The target is the flagellar transcriptional regulator FlhD.

Target sequence: MDTQDIVSEISELNLTYLMLAQQMLAKDRDAALFRLGISEELADILLTMSPAQIVKLASTNMLLCRFRFDDHAILGLVTQPHRDKGLQQSQMSILLARQAVEQIN

Starting binder sequence: SPADDAAARRIIEELGGRAAEADQYFRENADEVSEEEILEEARPLLKLAKRLLLAVMNLDITDEVQDRALSTVQFGASVVQFLIELEQEKAARN

In silico complex, binder last:
Amino acid sequence: MDTQDIVSEISELNLTYLMLAQQMLAKDRDAALFRLGISEELADILLTMSPAQIVKLASTNMLLCRFRFDDHAILGLVTQPHRDKGLQQSQMSILLARQAVEQIN
Amino acid sequence: SPADDAAARRIIEELGGRAAEADQYFRENADEVSEEEILEEARPLLKLAKRLLLAVMNLDITDEVQDRALSTVQFGASVVQFLIELEQEKAARN
Repeated sequence: MDTQDIVSEISELNLTYLMLAQQMLAKDRDAALFRLGISEELADILLTMSPAQIVKLASTNMLLCRFRFDDHAILGLVTQPHRDKGLQQSQMSILLARQAVEQIN
Repeated sequence: SPADDAAARRIIEELGGRAAEADQYFRENADEVSEEEILEEARPLLKLAKRLLLAVMNLDITDEVQDRALSTVQFGASVVQFLIELEQEKAARN
């Protein structure tokens, strides 16, 4: 077994988690906010992301379901060096700025 | 539905139990385990976590079972993260 299999499994798990998050938000936004532990701005972004955008986010080398979309997962996505940037990185930068303010004691 | 709750609970127990056993074993044996052993345990944990999330998506389960499932996935993912970090440390030492 090699590291590429693990990377693929992480991507598949991330994709499944993001699809569940979209489903939960579409069904009951307020319940999803509580259960996912995310801001309204991040929830709005997740709800509007296309399948292609979801697949791209899922291919991060981060275990997204480890967090309930807390600042560790989001900060990792923003600080990771990446050739492909785009709309989702820009939106995540905005969300990180707001969440970092709330998390500072 | 009670049947769907029971199905999800079975996966919760399988993932939670396996993740807890892996966490204990690999922490206690960190110096002795090989990179191959680490990856061979990480992969089934990832597959179980995915299976549990799919159950949450597709089954008619109560909020209680859903919350338990999400917490169990989070725990399993944390154990996988520890395993990946351990594998990376060993690979760097070659």

Every structure and every effect on binding here is a computer prediction, not a measurement.

## Mutant 1

What happens when the starting binder takes two swaps in helix 2, A42V and L53Q?

Prediction: It is expected to be a far weaker binder. Originally, A42 only grazes the target's I6, while L53 rests against the target's L13, T16 and Y17. The mutant cannot be placed reliably, so its contacts are unknown. A polar glutamine probably suits that largely nonpolar patch poorly, although A42V may share the blame. The starting design remains the running best.

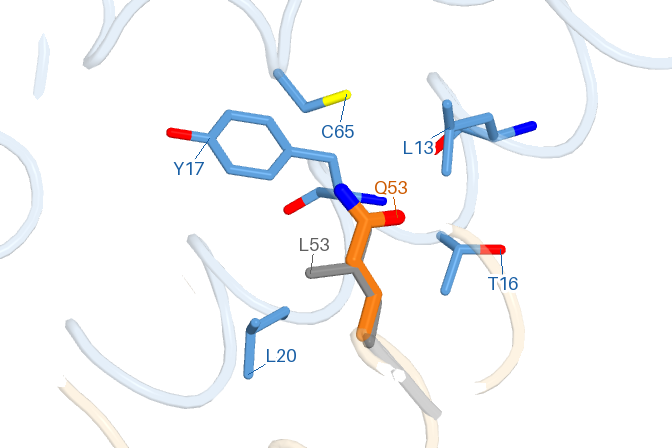
L53Q is overlaid on the starting pose, with the old side chain gray, the new one orange and the target's L13, T16, Y17, L20 and C65 blue. Only one of the repeated predictions is pictured each time, with dashes for its possible hydrogen bonds; the text goes by what most predictions agree on, which may be fewer bonds.

## Mutant 2

How does the binder fare with Q66L in helix 3?

Prediction: Computed binding goes up. Both glutamine and leucine only brush the target's M24 and R35, so the contacts do not explain the gain. One possibility is that a nonpolar side chain is more comfortable beside the methionine. Q66L is carried forward in the running best.

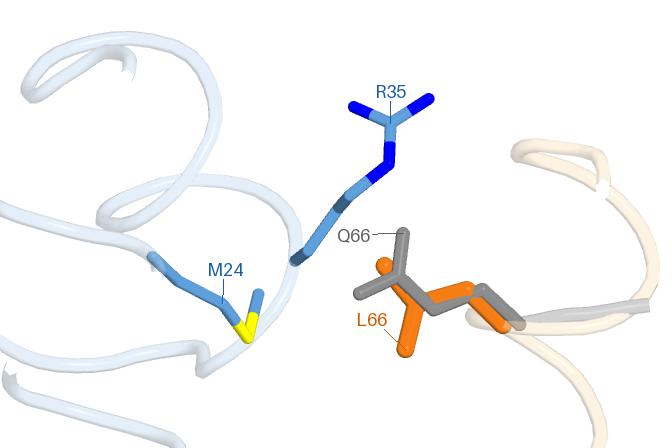
Q66L is shown beside the target's M24 and R35.

## Mutant 3

What follows from pairing M57L in helix 2 with Q74T in helix 3?

Prediction: The modelled interaction stays about the same. Leucine keeps methionine's contacts with the target's M19 and L20 and also reaches Q23. Threonine, like glutamine, lies against the target's R66, but its hydrogen bond goes to the backbone of C65 instead of R66. Each replacement seems to do much the same job as the original, and neither is kept.

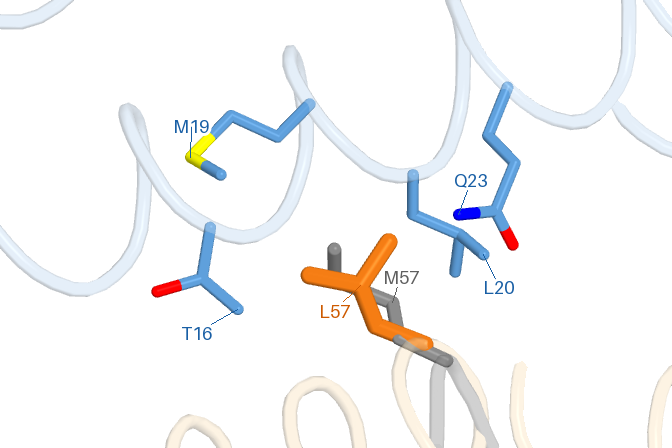
M57L appears with the target's T16, M19, L20 and Q23.

## Mutant 4

What is the effect of K50R in helix 2 together with S78N in helix 3?

Prediction: This mutant is expected to be a stronger binder. Arginine preserves lysine's salt bridge to the target's E12, while also lying against L13 and T16 and hydrogen bonding to T16. Where serine had no lasting contact, N78 forms a hydrogen bond to the target's R66. The binder's S71 also gains one to the target's R68.

Arginine's broad charged tip and asparagine's amide plausibly reach partners that the old side chains missed, but their contributions cannot be separated. The running best now carries K50R, Q66L and S78N.

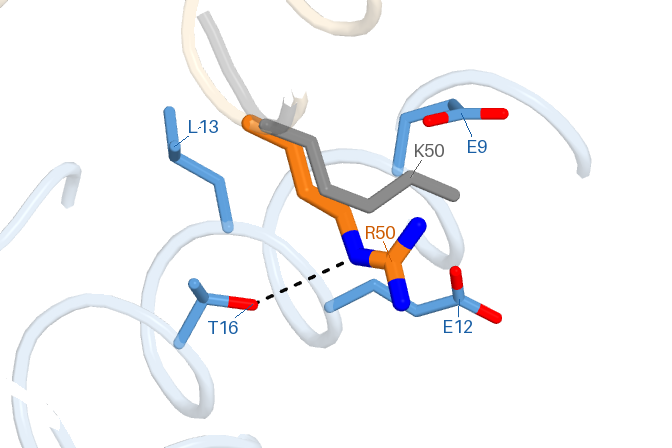
K50R is drawn with the target's E9, E12, L13 and T16.

## Mutant 5

How does the binder respond to D63N, which removes a negative charge from helix 3?

Prediction: Computed binding is essentially unchanged. Asparagine still touches the target's R35 but gives up aspartate's salt bridge, and the binder's D67 stops packing against that arginine. The lost bridge appears dispensable, perhaps because D67 still offers R35 a negative charge. The swap is not adopted.

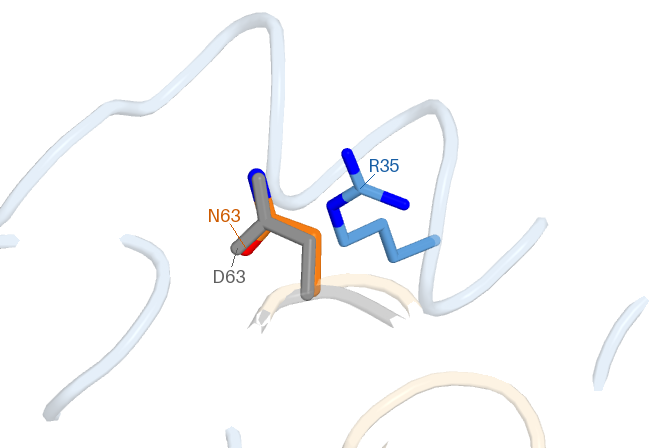
D63N is shown next to the target's R35.

## Mutant 6

Where do M57I in helix 2 and E87Y in helix 3 leave the design?

Prediction: The modelled interaction holds roughly steady. Isoleucine keeps contact with the target's L20 but loses M19 and a backbone hydrogen bond to Q23. Tyrosine removes a negative charge near the target's E102 and meets T3, while the binder's D67 loses its packing against the target's R35. Gains and losses may cancel, or all may be minor. The running best stays as it is.

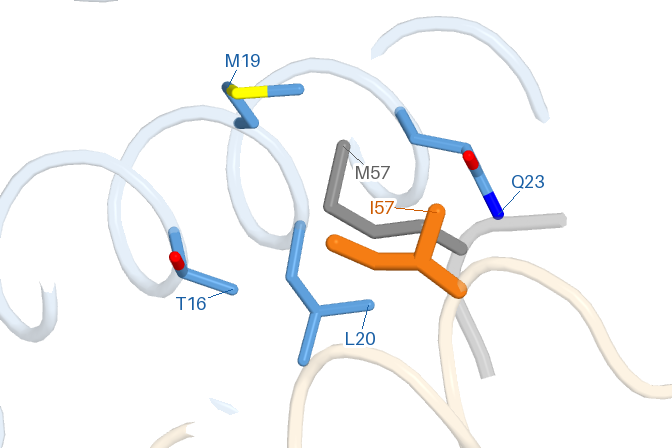
M57I appears alongside the target's T16, M19, L20 and Q23.

## Mutant 7

What if R50H and N78Y put ring-shaped side chains on helices 2 and 3?

Prediction: Computed binding goes down sharply. Histidine retains contact with the target's E12, L13 and T16, including the hydrogen bond to T16, but the E12 salt bridge is gone. Tyrosine merely skims the target's R66, where asparagine made a hydrogen bond. The binder's L46 and K47 also stop packing against the target's E9, although its I84 gains the target's I6 and I10.

Losing polar links on both helices is a likely cause, with neither swap isolated. Both are dropped.

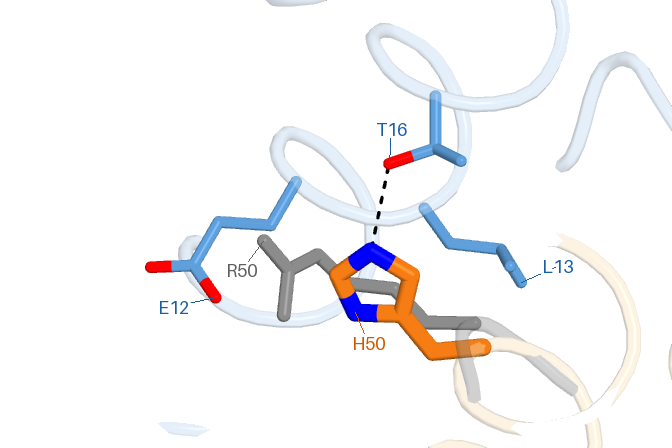
R50H is pictured with the target's E12, L13 and T16.

## Mutant 8

What does L70F do in helix 3?

Prediction: The modelled interaction gets weaker. Leucine lies against the target's R35 and R68, whereas phenylalanine meets Y17, L20, M24 and L36. Those sound like suitable partners for an aromatic ring, but the binder's L53, M57 and L66 lose their respective links to the target's L13, Q23 and M24. The ring may be finding room at its neighbours' expense. The running best keeps L70.

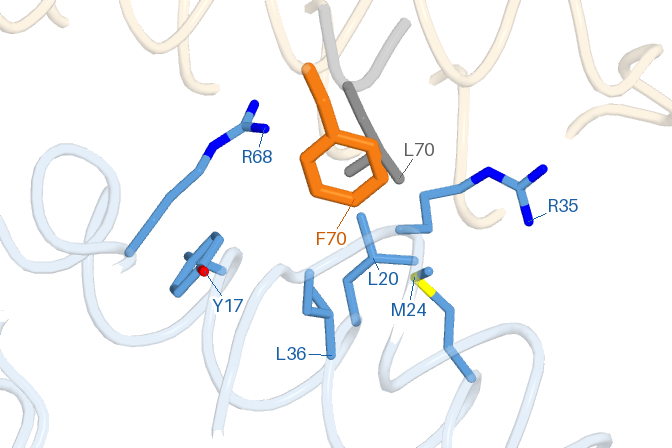
L70F is shown among the target's Y17, L20, M24, R35, L36 and R68.

## Mutant 9

How does L46Y in helix 2 play out?

Prediction: A much weaker binder is expected. Leucine nestles against the target's I6, E9 and I10. With tyrosine, the binder shifts, and this position ends up at the target's M19 and Q23. The salt bridges from the binder's K47 and R50 to the target's E9 and E12 both break. A larger ring with a polar tip seems a poor match for leucine's site, and the swap is discarded.

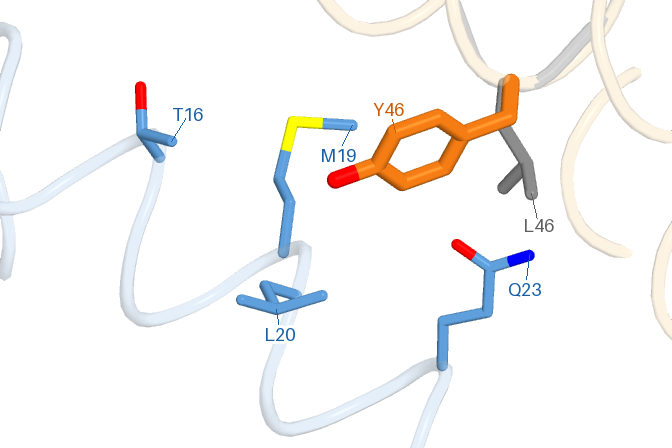
L46Y is drawn near the target's T16, M19, L20 and Q23, with the old binder overlaid on the new pose.

## Mutant 10

What comes of lengthening a helix 3 side chain with V80M?

Prediction: The modelled interaction gets far weaker. Valine sits against the target's L63, but methionine makes only glancing contact with L13 and L63. Farther along the binder's helix, L66 and D67 lose their packing against the target's M24 and R35, and the hydrogen bond from S71 to the target's R68 disappears. Compact valine may let the whole helix seat properly, and it stays.

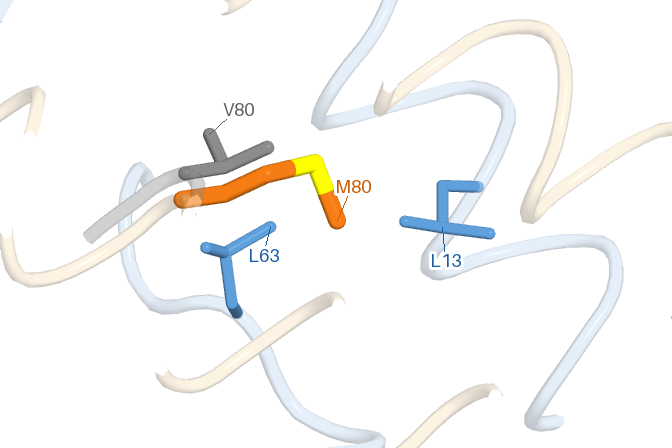
V80M appears with the target's L13 and L63.

## Mutant 11

What is the outcome of Q81I, one position along helix 3?

Prediction: Computed binding goes down. Glutamine leans on the target's R66, and isoleucine keeps that contact while adding L63 and L96. The contacts alone therefore do not explain the decline, though a flexible polar side chain may be a better neighbour for the arginine. Q81 is retained.

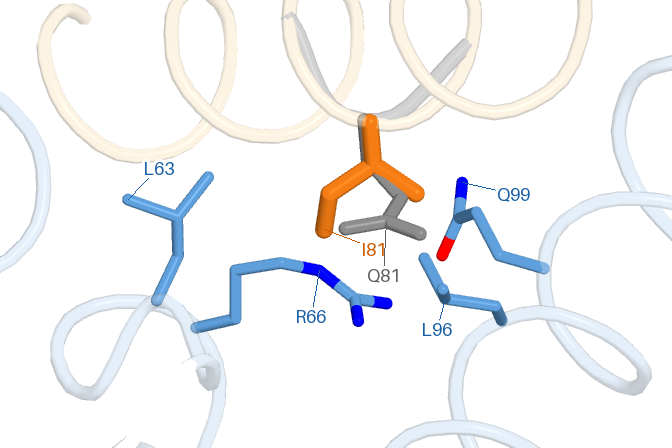
Q81I is shown with the target's L63, R66, L96 and Q99, with the old binder superimposed on the new pose.

## Mutant 12

How do two glutamines, from R43Q in helix 2 and N78Q in helix 3, affect the design?

Prediction: The mutant is expected to be a weaker binder. R43 only brushes the target's D5, I6 and E9, whereas Q43 settles against the target's M1 and E9. Q78 lacks asparagine's hydrogen bond to the target's R66. The binder's S71 and L53 also lose their links to the target's R68 and L13.

One extra carbon may misplace the amide at position 78, but R43Q could contribute too. Neither swap is carried forward.

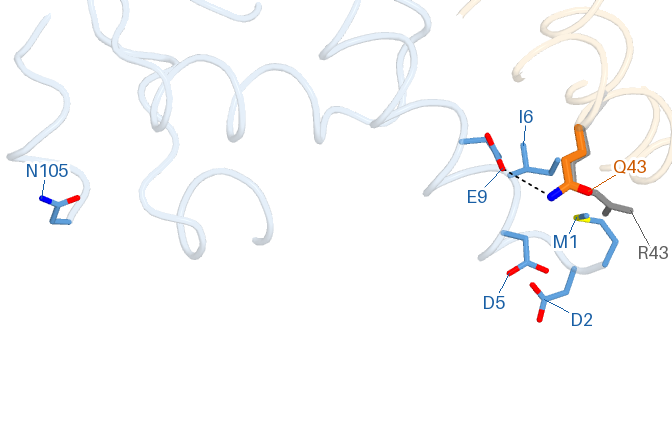
R43Q is pictured near the target's M1, D5, I6 and E9.

## Mutant 13

What happens when L46Y in helix 2 is combined with L70I in helix 3?

Prediction: Computed binding goes down steeply. This time tyrosine keeps leucine's partners, the target's I6, E9 and I10, yet the binder's K47 and R50 again lose their salt bridges. Isoleucine at position 70 trades the target's R35 and R68 for L36. Since L46Y breaks the same bridges on its own, it is a likely contributor, while the part played by L70I is unclear. The running best is unchanged.

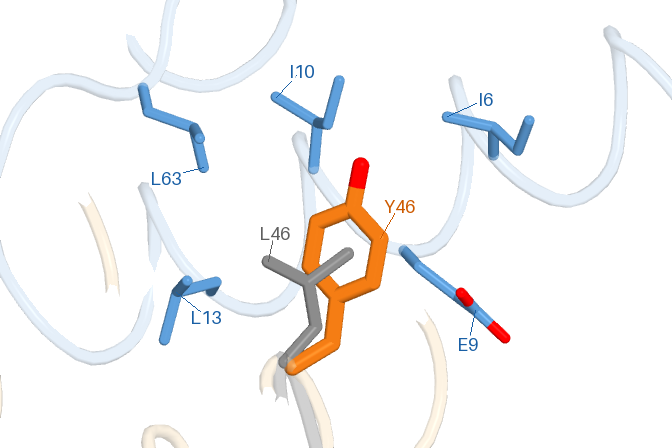
L46Y appears with the target's I6, E9, I10, L13 and L63, with the old binder laid over the new pose.

## Mutant 14

What does shortening a helix 3 side chain with L70A bring?

Prediction: This is expected to be a far weaker binder. Alanine has no lasting contact where leucine met the target's R35 and R68. The binder moves, and its L66, D67 and S71 all lose interactions. Leucine probably braces this stretch of helix against the nonpolar stems of the two arginines, which a methyl group cannot reach. The swap is set aside.

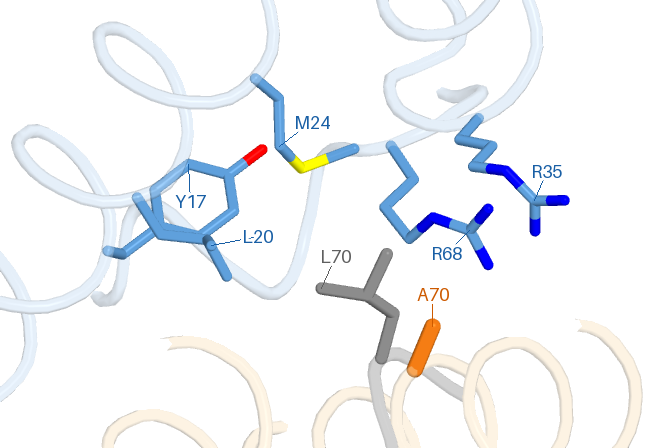
L70A is drawn among the target's Y17, L20, M24, R35 and R68.

## Mutant 15

How does the design fare with D67E and A77K, both in helix 3?

Prediction: The modelled interaction gets much weaker. In the running best, D67 forms a salt bridge with the target's R35, and A77 tucks against the target's L63 and R66. No dependable arrangement emerges for the mutant. A long, positive lysine could crowd alanine's site and repel the nearby arginine, though an effect of D67E cannot be excluded. Neither swap is kept.

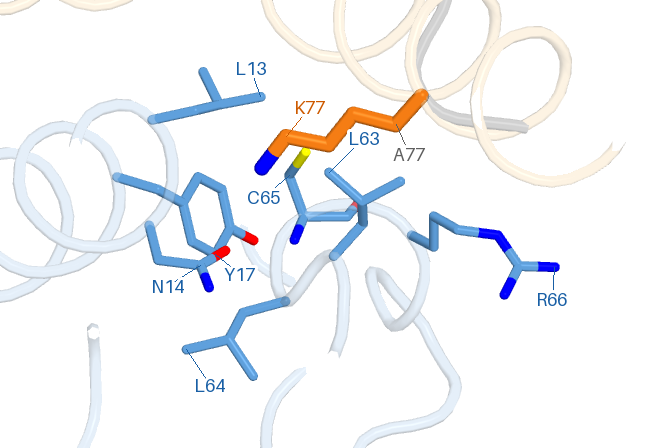
A77K is overlaid on the earlier pose, near the target's L13, Y17, L63, C65 and R66.

## Mutant 16

What results from E21K in helix 1 with R43L in helix 2?

Prediction: Computed binding stays about level. Position 21 has no consistent contact with either charge. Leucine at position 43 packs against the target's M1, D5, I6 and E9, an area that arginine only skimmed, and the binder's D67 gains a salt bridge to the target's R68. These added contacts bring no clear benefit, so the running best stands.

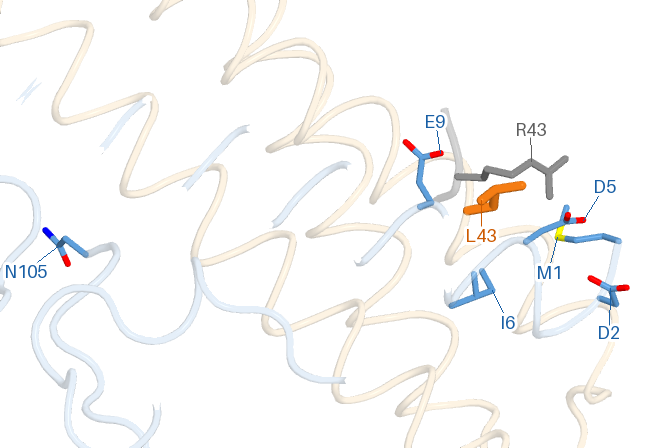
R43L is shown beside the target's M1, D5, I6 and E9.

## Mutant 17

What if R50K restores lysine in helix 2 while D63F adds a ring to helix 3?

Prediction: The modelled interaction gets weaker. Lysine keeps the salt bridge to the target's E12 but loses the L13 contact and the hydrogen bond to T16. Phenylalanine touches the target's R35 without aspartate's salt bridge, and the binder's L66 loses its packing against the target's M24.

Because D63N gives up the same bridge at little cost, suspicion falls on the loss of arginine or the bulk of phenylalanine. Both swaps are dropped.

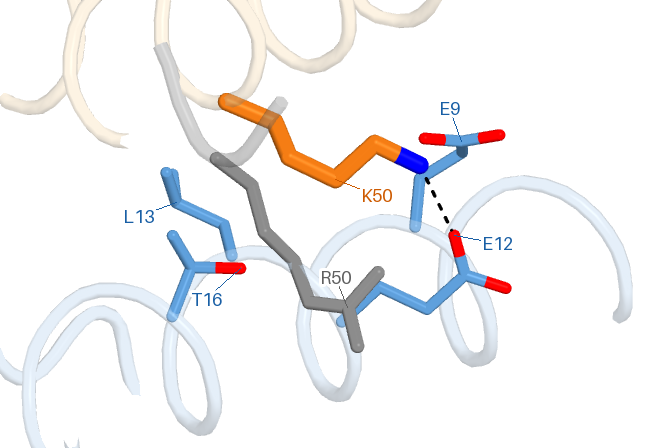
R50K appears with the target's E9, E12, L13 and T16.

## The overall best

Mutant 4, carrying K50R, Q66L and S78N, is the overall best. It is expected to be a stronger binder than the starting design, and its interface is predicted with confidence.

Final binder sequence: SPADDAAARRIIEELGGRAAEADQYFRENADEVSEEEILEEARPLLKLARRLLLAVMNLDITDEVLDRALSTVQFGANVVQFLIELEQEKAARN

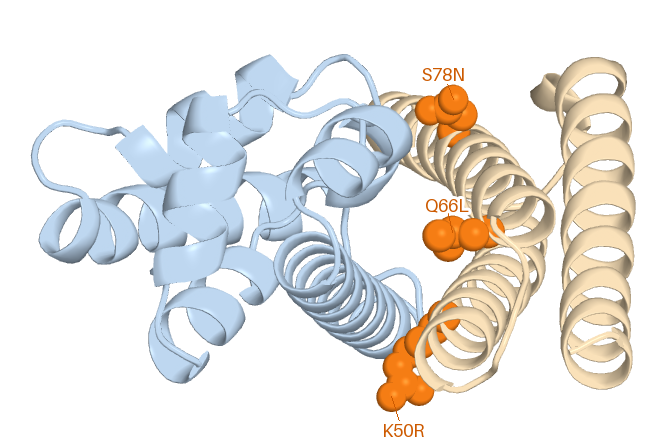
The whole final complex shows the target in pale blue and the binder in pale orange, with the side chains changed by K50R, Q66L and S78N as orange spheres.

## What FlhD wants from a binder

On the binder's helix 2, the predictions favor a nonpolar stripe edged with positive charge. L46 and L53 cover the target's I6, I10, L13 and Y17, while the binder's K47 and R50 pair with the target's E9 and E12.

On helix 3, they favor leucine at 66, which rests against the target's M24 in the final model, and leucine at 70, where both a larger and a smaller side chain do worse. Compact A77 and V80 suit the surface around the target's L63, and polar N78 and Q81 suit the target's R66. The support for the binder's R50 and N78, like that for L53 and A77, comes only from paired swaps. Binder positions 21, 43, 57, 63, 74 and 87 appear to tolerate some change.

The predictions argue against tyrosine at 46, methionine at 80 and isoleucine at 81 and, less certainly, against glutamine at 53 or lysine at 77. Extra contacts alone do not reliably raise computed binding. The favored side chains fit their own sites while leaving the neighbouring packing and polar links intact.